The starting design was a nanobody (VHH) of 123 residues, directed against a polymerase beta nucleotidyltransferase domain-containing protein from candidate phyla bacteria.

Target sequence: MSKADVKKIVKKYAKNLHKSDFPFSAIYLFGSHVTGKARKWSDIDVAVISNKLKGNKEKNILRLWQLRRDIDTRIEPLGFTVREFQNDEDPMVYEIRKTGIRIM

Starting nanobody: EVQLVESGGGLVQPGGSLRLSCAASGFTFEAYYMYWVRQAPGKGLEWVSEIKPFDGGTKYADSVEGRFTISRDNAKNTLYLQMNSLRPEDTAVYYCAKDYRSGRARRLEDLSRGQGTLVTVSS

Backbone model:
């Protein structure tokens, strides 16, 4: 699967979030499909930056996983609030900011 | 309040099997990554296996792949680890853990975990 194909899948996911009243500030693709580095997984790693995750975080994380079902089940959503995504001391945030591709 | 209670450990001979359980409460179990970590005598924490939220995709450390099986029962809020073909190097205290992200993306020492269950593999 090409990087262009993966980007199209992530764009469809982002549109589905919007359609389903899940607002977001940004969507990033990251991980092995971006870097080419070996990870033990073939998932499509998607960072969702959204302040909706300030409220009822458990339900909203579950909602991110539910909304991938009609798009592509390889999507692995990882949610951050805007404030969480500004924390460069978080190794995952640093990786996404340094090597990720902003899709939305 | 979050509670994770591990059970099922014991003494077993090399080549034997054990099934660990983790009873979870105080959080929306199905919304979290669940994982097993272990600590061998005198060593640091080691990530062993994890299972994703929702549809339950699984991942394993190289040292246990093919021998261990992680599973979850979201209706019972219970995490399991089936351990087969056990080796002396599997001797450790096994801990259940959770986070909204993969345990491999976390400092394991920062995890809130239960008291653990001891697995001893010895002749």
């Amino acid at each position: 699967m090409s990087k262009a194909d993966v980007k199209k899948i992530v764009k469809k996911y982002a549109k589905n979030l919007h359609k389903s009243d899940f607002p977001f500030s940004a969507i990033y693709l990251f991980g092995s499909h971006v870097t080419g580095k070996a990870r033990k997984w073939s998932d499509i790693d998607v960072a969702v930056i959204s302040n909706k995750l300030k409220g009822n975080k458990e339900k909203n994380i579950l909602r991110l996983w539910q909304l991938r079902r009609d798009i592509d089940t390889r999507i692995e959503p990882l949610g951050f609030t805007v404030r969480e995504f500004q924390n460069d001391e978080d190794p995952m945030v640093y990786e996404i900011r340094k090597t990720g591709i902003r899709i939305m | 309040e979050v509670q994770l209670v591990e059970s099922g450990g014991g003494l077993v001979q090399p080549g034997g099997s054990l099934r660990l359980s983790c009873a979870a409460s105080g959080f929306t179990f199905e919304a979290y990554y669940m994982y097993w970590v272990r600590q061998a005598p005198g060593k640091g924490l080691e990530w062993v296996s994890e299972i994703k939220p929702f549809d339950g995709g699984t991942k394993y450390a190289d040292s246990v792949e093919g021998r261990f099986t992680i599973s979850r029962d979201n209706a019972k809020n219970t995490l399991y680890l089936q351990m087969n073909s056990l080796r002396p190097e599997d001797t450790a205290v096994y801990y259940c853990a959770k986070d909204y992200r993969s345990g491999r993306a976390r400092r394991l020492e920062d995890l809130s975990r239960g008291q653990g269950t001891l697995v001893t593999v010895s002749s």

Residues are numbered sequentially along each chain, not by an antibody scheme. All structures and binding effects described here were predicted by computation, and none was measured.

The nanobody sat mainly against a helical stretch of the target. In CDR1, Thr28 and Tyr32 hydrogen-bonded to target Glu58, Glu30 lay against target Leu62, and Tyr33 hydrogen-bonded to target Glu76. Tyr33 also joined Lys52, Pro53 and Phe54 of CDR2 around target Trp65. Salt bridges linked binder Lys52 and Lys59 to target Asp43, and binder Asp55 to target Arg68. In CDR3, Tyr100 rested on target Lys57 and Ile61, while Arg101 paired with target Asp90. Each design below was compared with the template, meaning the best design up to that point.

## Design 1: positions 54 and 104

When phenylalanine 54 to glycine in CDR2 and arginine 104 to asparagine in CDR3 were introduced together, predicted binding weakened. Phe54 had covered target Trp65, Gln66 and Arg69, whereas Arg104 had no consistent partner. Losing the ring was a plausible cause, but the variant could not be placed reliably and neither swap was tested alone.

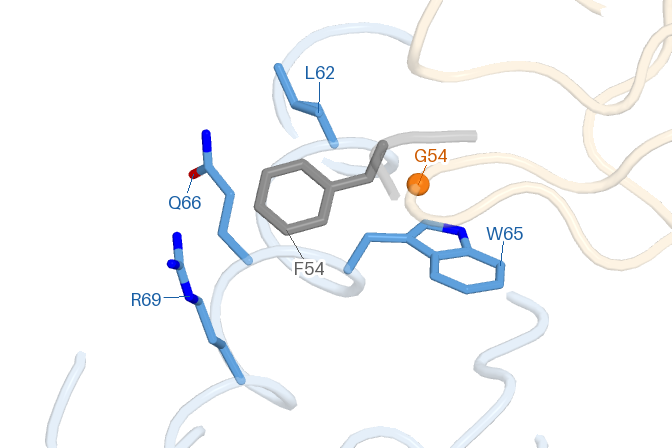
Phenylalanine 54 to glycine, with the old side chain gray, the new residue orange, and target Leu62, Trp65, Gln66 and Arg69 blue. These views use one predicted model apiece and draw its polar contacts as dashes; the description keeps to bonds found in a majority of the models.

## Design 2: position 103

Relative to the starting design, glycine 103 to arginine in CDR3 was predicted to favor complex formation strongly. Neither residue held a lasting contact with the target, but the binder shifted and its Lys52 came against target Glu76. Replacing a flexible glycine may have restricted the loop, or the positive charge may have suited the target's acidic residues; the contacts did not settle this. This design became the template.

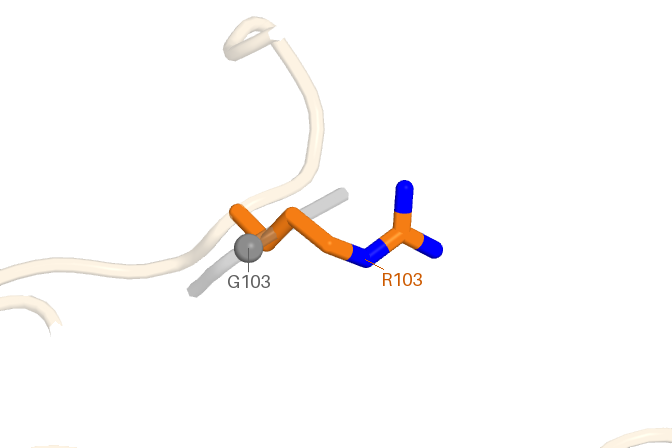
Glycine 103 to arginine, with no target residue near enough to be drawn.

## Design 3: position 52

As far as predicted binding went, lysine 52 to phenylalanine in CDR2 was neutral and was not kept. The lysine had formed a salt bridge with target Asp43 and leaned on target Trp65 and Glu76. The ring touched all three without the charge pairing, so its broader surface may have made up for the lost bridge.

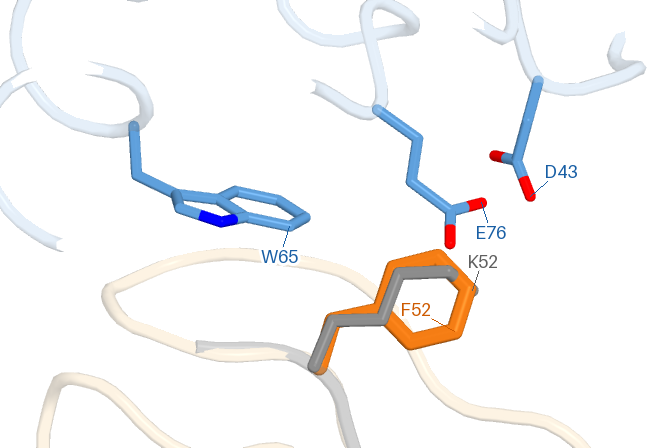
Lysine 52 to phenylalanine beside target Asp43, Trp65 and Glu76.

## Design 4: position 54

With phenylalanine 54 to lysine engineered into CDR2, the nanobody was predicted to be a looser partner. In the template, the ring spanned target Leu62, Trp65, Gln66 and Arg69. Lysine retained only Leu62 and Trp65, although binder Ala31 also settled against that leucine. A narrow, positive chain probably made a poor cover for a patch bordered by arginine.

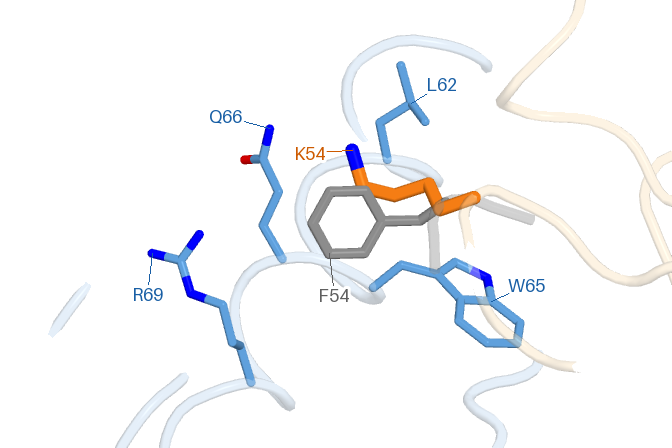
Phenylalanine 54 to lysine beside target Leu62, Trp65, Gln66 and Arg69.

## Design 5: position 28

When threonine 28 to leucine was introduced into CDR1, modelled binding improved. Leucine gave up the side-chain hydrogen bond to target Glu58, kept the backbone one, and extended the packing to target Lys59 and Leu62. Binder Lys52 drew away from target Glu76. Wider nonpolar contact along the helix seemed to be worth more than the hydroxyl, and the swap entered the template.

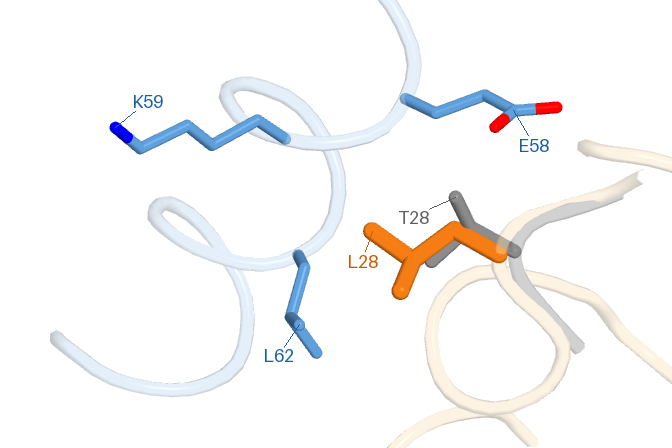
Threonine 28 to leucine beside target Glu58, Lys59 and Leu62.

## Design 6: positions 31 and 104

Relative to the template, alanine 31 to aspartate in CDR1 with arginine 104 to lysine in CDR3 was predicted to disfavor the complex strongly. Ala31 had grazed target Glu58, Ile61 and Leu62, and Arg104 had paired with target Asp45. Aspartate may have been repelled by Glu58, but no trustworthy structure emerged, and the effects of the two swaps could not be separated.

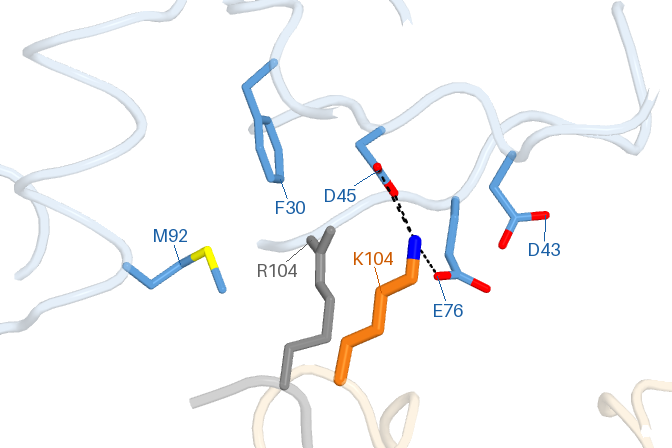
Arginine 104 to lysine with target Phe30, Asp43, Asp45, Glu76 and Met92.

## Design 7: position 102

For computed binding, serine 102 to leucine in CDR3 was neutral. A faint contact with target Glu76 gave way to an equally faint one with target Met92. Binder Lys52 regained target Glu76, while binder Arg101 lost its salt bridge to target Asp90. The leucine apparently found little surface to bury, and the template kept its serine.

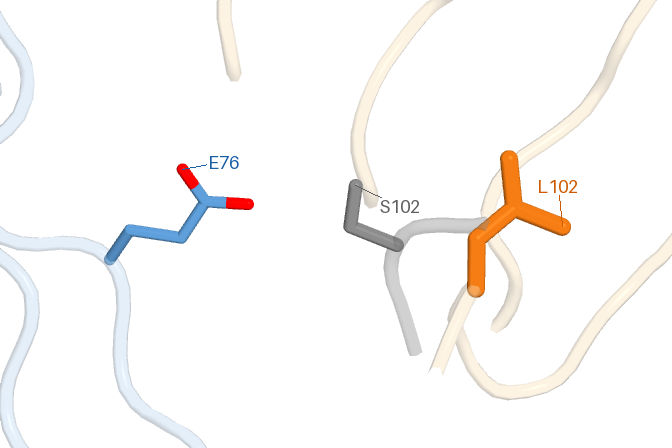
Serine 102 to leucine near target Glu76.

## Design 8: position 27

With phenylalanine 27 to threonine built into CDR1, the nanobody was expected to be a far looser partner. Both residues only brushed target Glu58, but neighboring Leu28 lost its backbone hydrogen bond to that glutamate. New contacts elsewhere, with target Glu76, Phe80 and Pro91, did not compensate. The ring probably served to support the shape of CDR1.

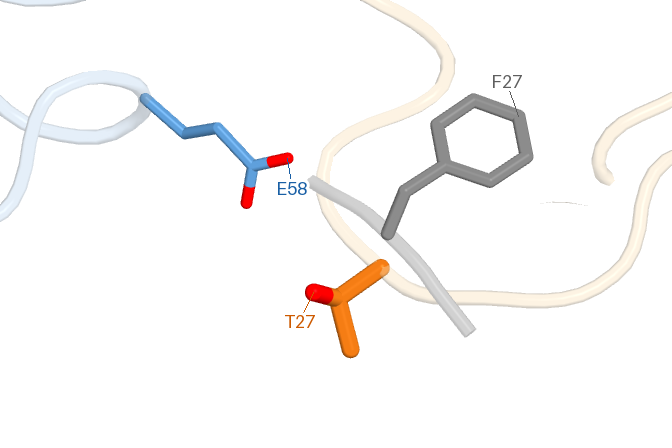
Phenylalanine 27 to threonine near target Glu58.

## Design 9: position 55

When aspartate 55 to tryptophan was introduced into CDR2, predicted binding weakened greatly. The salt bridge to target Arg68 was reduced to a glancing touch. Binder Phe54 gained a backbone hydrogen bond to that arginine, and packing appeared at target Glu76 and Met92. Even so, a bulky neutral ring seemed a poor substitute for an acid facing this basic patch.

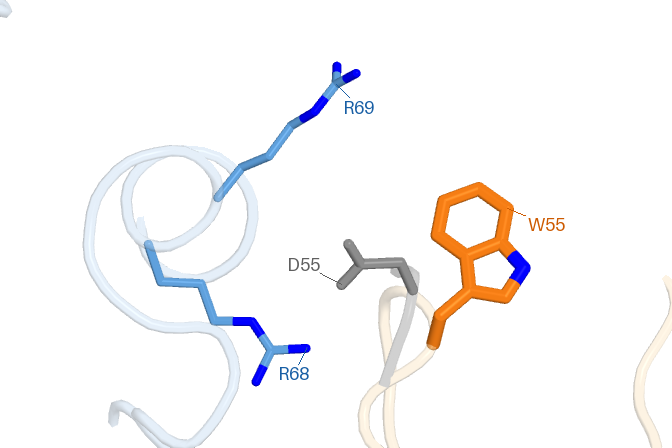
Aspartate 55 to tryptophan beside target Arg68 and Arg69.

## Design 10: positions 28 and 100

Relative to the template, leucine 28 to isoleucine in CDR1 with tyrosine 100 to phenylalanine in CDR3 left predicted complex formation about the same. Isoleucine kept the backbone bond to target Glu58 but no longer reached target Leu62. Phenylalanine lay against target Lys57, Glu58 and Ile61, where tyrosine had met only Ile61. These conservative swaps may have offset each other or mattered little, and neither was kept.

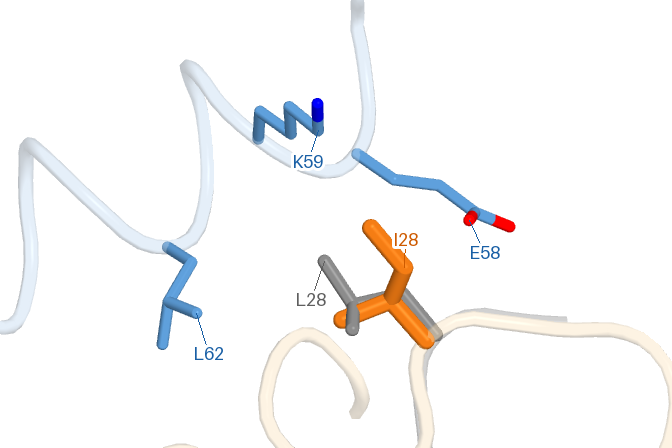
Leucine 28 to isoleucine beside target Glu58, Lys59 and Leu62.

## Design 11: position 31

As far as modelled binding went, alanine 31 to isoleucine in CDR1 was highly detrimental. Isoleucine pressed on target Glu58, Ile61 and Leu62, which alanine had only skimmed. CDR3 gained some contacts, but binder Glu30, Lys52 and Phe54 lost theirs with target Leu62, Trp65 and Gln66, respectively. The branched side chain may have wedged its neighbors away from the helix.

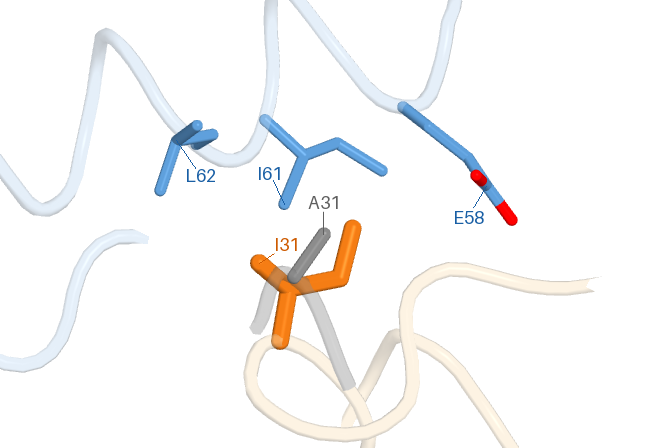
Alanine 31 to isoleucine beside target Glu58, Ile61 and Leu62.

## Design 12: positions 100 and 102

With tyrosine 100 to lysine and serine 102 to leucine engineered into CDR3, the nanobody was predicted to be a tighter partner. Lys100 made no stable contact, while Leu102 took over the tyrosine's hold on target Ile61 and also covered target Lys57 and Glu58. Binder Arg101 left target Leu78, but new salt bridges joined binder Arg103 to target Asp90, and binder Arg104 to target Asp43 and Glu76.

The leucine alone had been neutral, so the gain seemed to require the swap at 100, perhaps because removing the ring let the loop rearrange. Lysine was never tried alone, and both swaps entered the template.

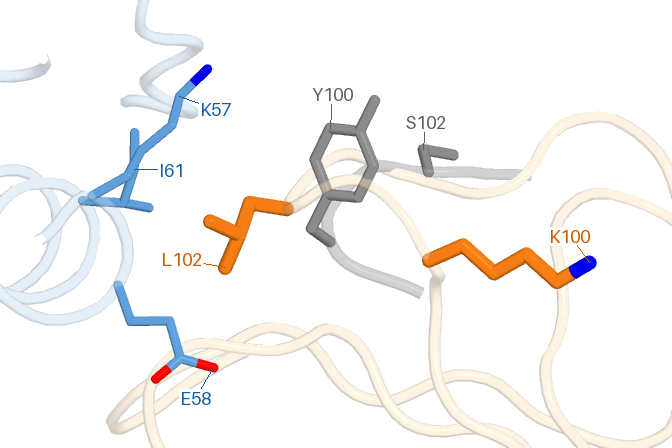
Serine 102 to leucine and tyrosine 100 to lysine near target Lys57, Glu58 and Ile61, with the old binder laid onto the new pose.

## Design 13: position 54

When phenylalanine 54 to histidine was introduced into CDR2, computed binding was essentially unchanged. Histidine stayed against target Leu62, Trp65 and Gln66 and lost only Arg69. Set beside the lysine result, this suggested that a flat ring of similar size sufficed, even a polar one. The template kept phenylalanine.

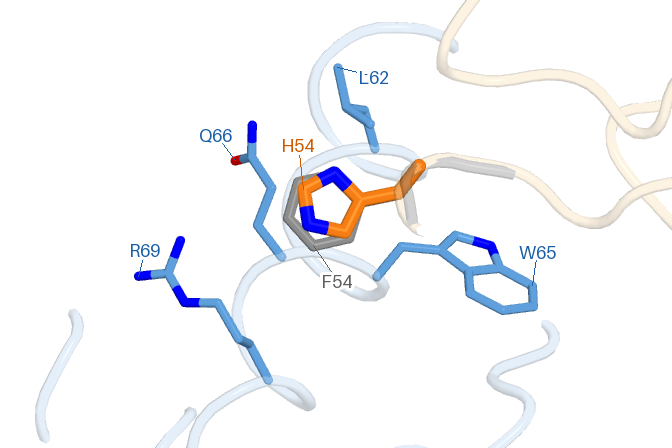
Phenylalanine 54 to histidine beside target Leu62, Trp65, Gln66 and Arg69.

## Design 14: position 32

Relative to the template, tyrosine 32 to arginine in CDR1 was predicted to leave complex formation unaffected. Both side chains lay along target Glu58, and a salt bridge replaced the hydrogen bond. The cost of stripping water from the charges may have cancelled their attraction. The swap was not carried forward.

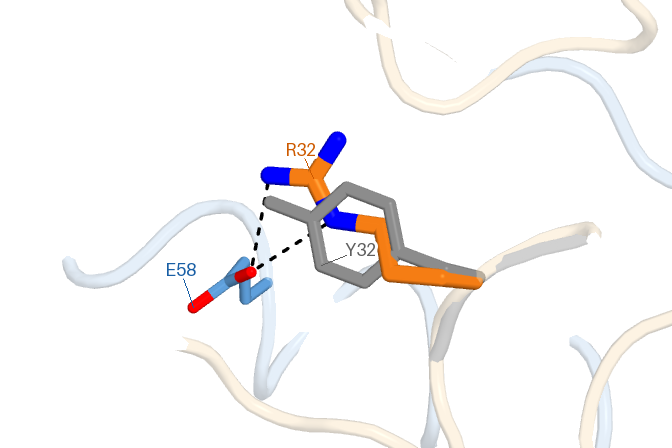
Tyrosine 32 to arginine beside target Glu58.

## Design 15: positions 28 and 103

For predicted binding, leucine 28 to threonine in CDR1 with arginine 103 to glycine in CDR3 was severely detrimental. Threonine recovered its side-chain hydrogen bond to target Glu58 but lost target Lys59 and Leu62. Glycine forfeited the salt bridge to target Asp90 and most of the contact with target Leu78. Both swaps undid earlier gains, though their shares in this loss were unknown.

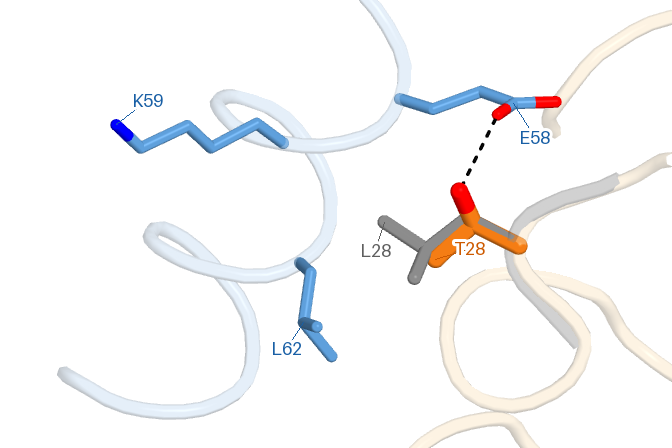
Leucine 28 to threonine beside target Glu58, Lys59 and Leu62.

## Design 16: position 55

With aspartate 55 to glutamate built into CDR2, the nanobody was expected to bind about as tightly as before. The longer acid moved its salt bridge from target Arg68 to Arg69. Either arginine seemed an adequate partner for a negative charge here, and aspartate stayed in the template.

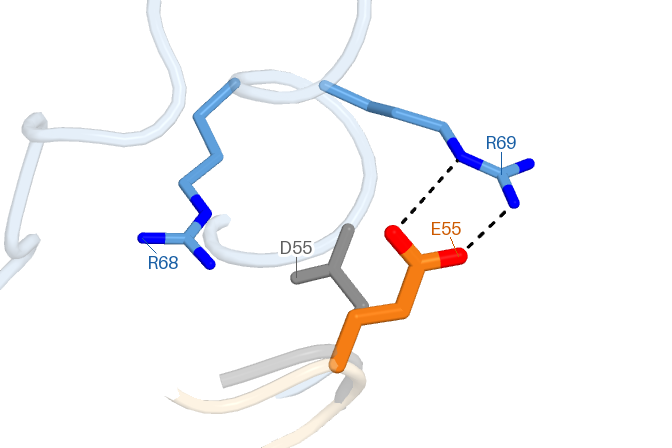
Aspartate 55 to glutamate beside target Arg68 and Arg69.

## Design 17: positions 54 and 102

When phenylalanine 54 to tryptophan in CDR2 and leucine 102 to tryptophan in CDR3 were introduced together, modelled binding weakened. Trp54 missed target Arg69, and Trp102 reached the same target residues as leucine: Lys57, Glu58 and Ile61. Binder Arg106 also parted from target Met92. The added bulk found no new partners, but the loss could not be assigned to either swap.

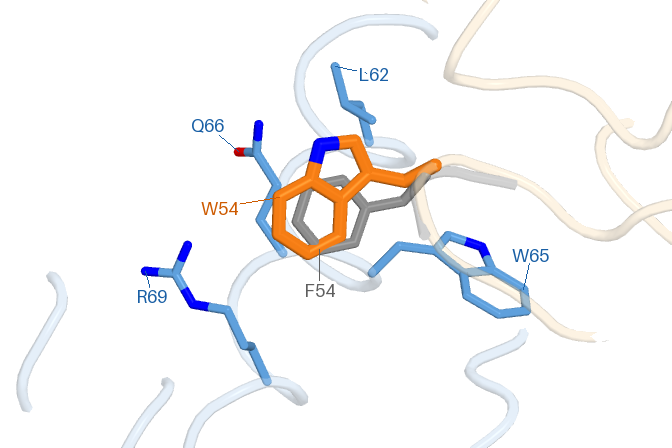
Phenylalanine 54 to tryptophan beside target Leu62, Trp65, Gln66 and Arg69.

## Design 18: position 53

Relative to the template, proline 53 to asparagine in CDR2 was predicted to disfavor the complex strongly. Asparagine still touched target Trp65, and binder Ala31 gained contact with target Glu58. However, binder Leu28, Tyr33 and Lys52 lost packing against target Leu62, Glu76 and Trp65, respectively. Proline's rigid backbone had probably helped hold the surrounding residues in place.

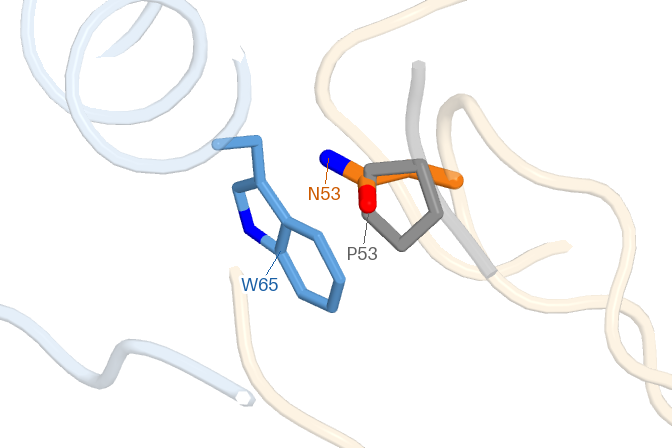
Proline 53 to asparagine beside target Trp65.

## Design 19: position 31

As far as computed binding went, alanine 31 to leucine in CDR1 was highly detrimental. Leucine made fuller contact with target Glu58, Ile61 and Leu62, but binder Leu28 and Glu30 came off Leu62, and binder Lys52 came off target Trp65. As with isoleucine, the space appeared too tight for a larger side chain.

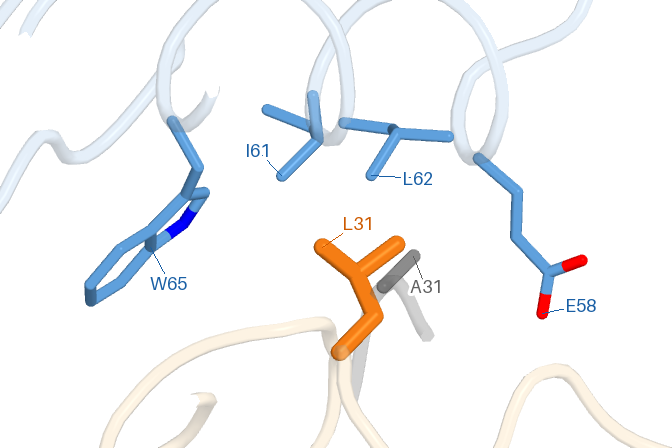
Alanine 31 to leucine beside target Glu58, Ile61, Leu62 and Trp65.

## The best design and what the target favored

Design 12 ranked highest, with predicted binding far better than that of the start. It carried threonine 28 to leucine, tyrosine 100 to lysine, serine 102 to leucine and glycine 103 to arginine.

Final nanobody: EVQLVESGGGLVQPGGSLRLSCAASGFLFEAYYMYWVRQAPGKGLEWVSEIKPFDGGTKYADSVEGRFTISRDNAKNTLYLQMNSLRPEDTAVYYCAKDKRLRRARRLEDLSRGQGTLVTVSS

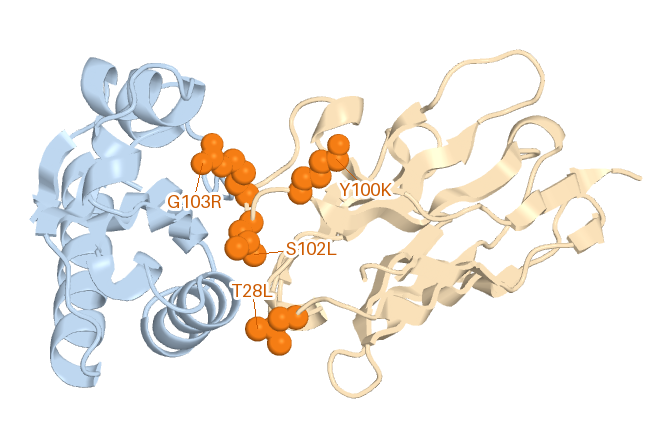
The whole final complex, with the target pale blue, the binder pale orange, and side chains that differ from the start as orange spheres.

The predictions favored nonpolar cover of moderate size along the target helix. Binder Leu28 and Leu102 covered the stretch from target Lys57 to Leu62, while binder Tyr33, Lys52, Pro53 and Phe54 surrounded target Trp65. Histidine served about equally at binder position 54, as did phenylalanine at 52 and arginine at 32.

Around that core, they favored complementary charge. An acid at binder position 55 faced target Arg68 or Arg69, and CDR3 arginines 101, 103, 104 and 106 met the acidic group of target Asp43, Glu76, Asp90 and Glu95. Of those arginines, only Arg103 was tested on its own.

The predictions argued against lysine at binder position 54, tryptophan at 55, and the pair of tryptophans at 54 and 102. They strongly favored keeping binder Phe27 and Pro53, which probably shaped the loops, and a small Ala31, where extra bulk gained local contact at the expense of its neighbors.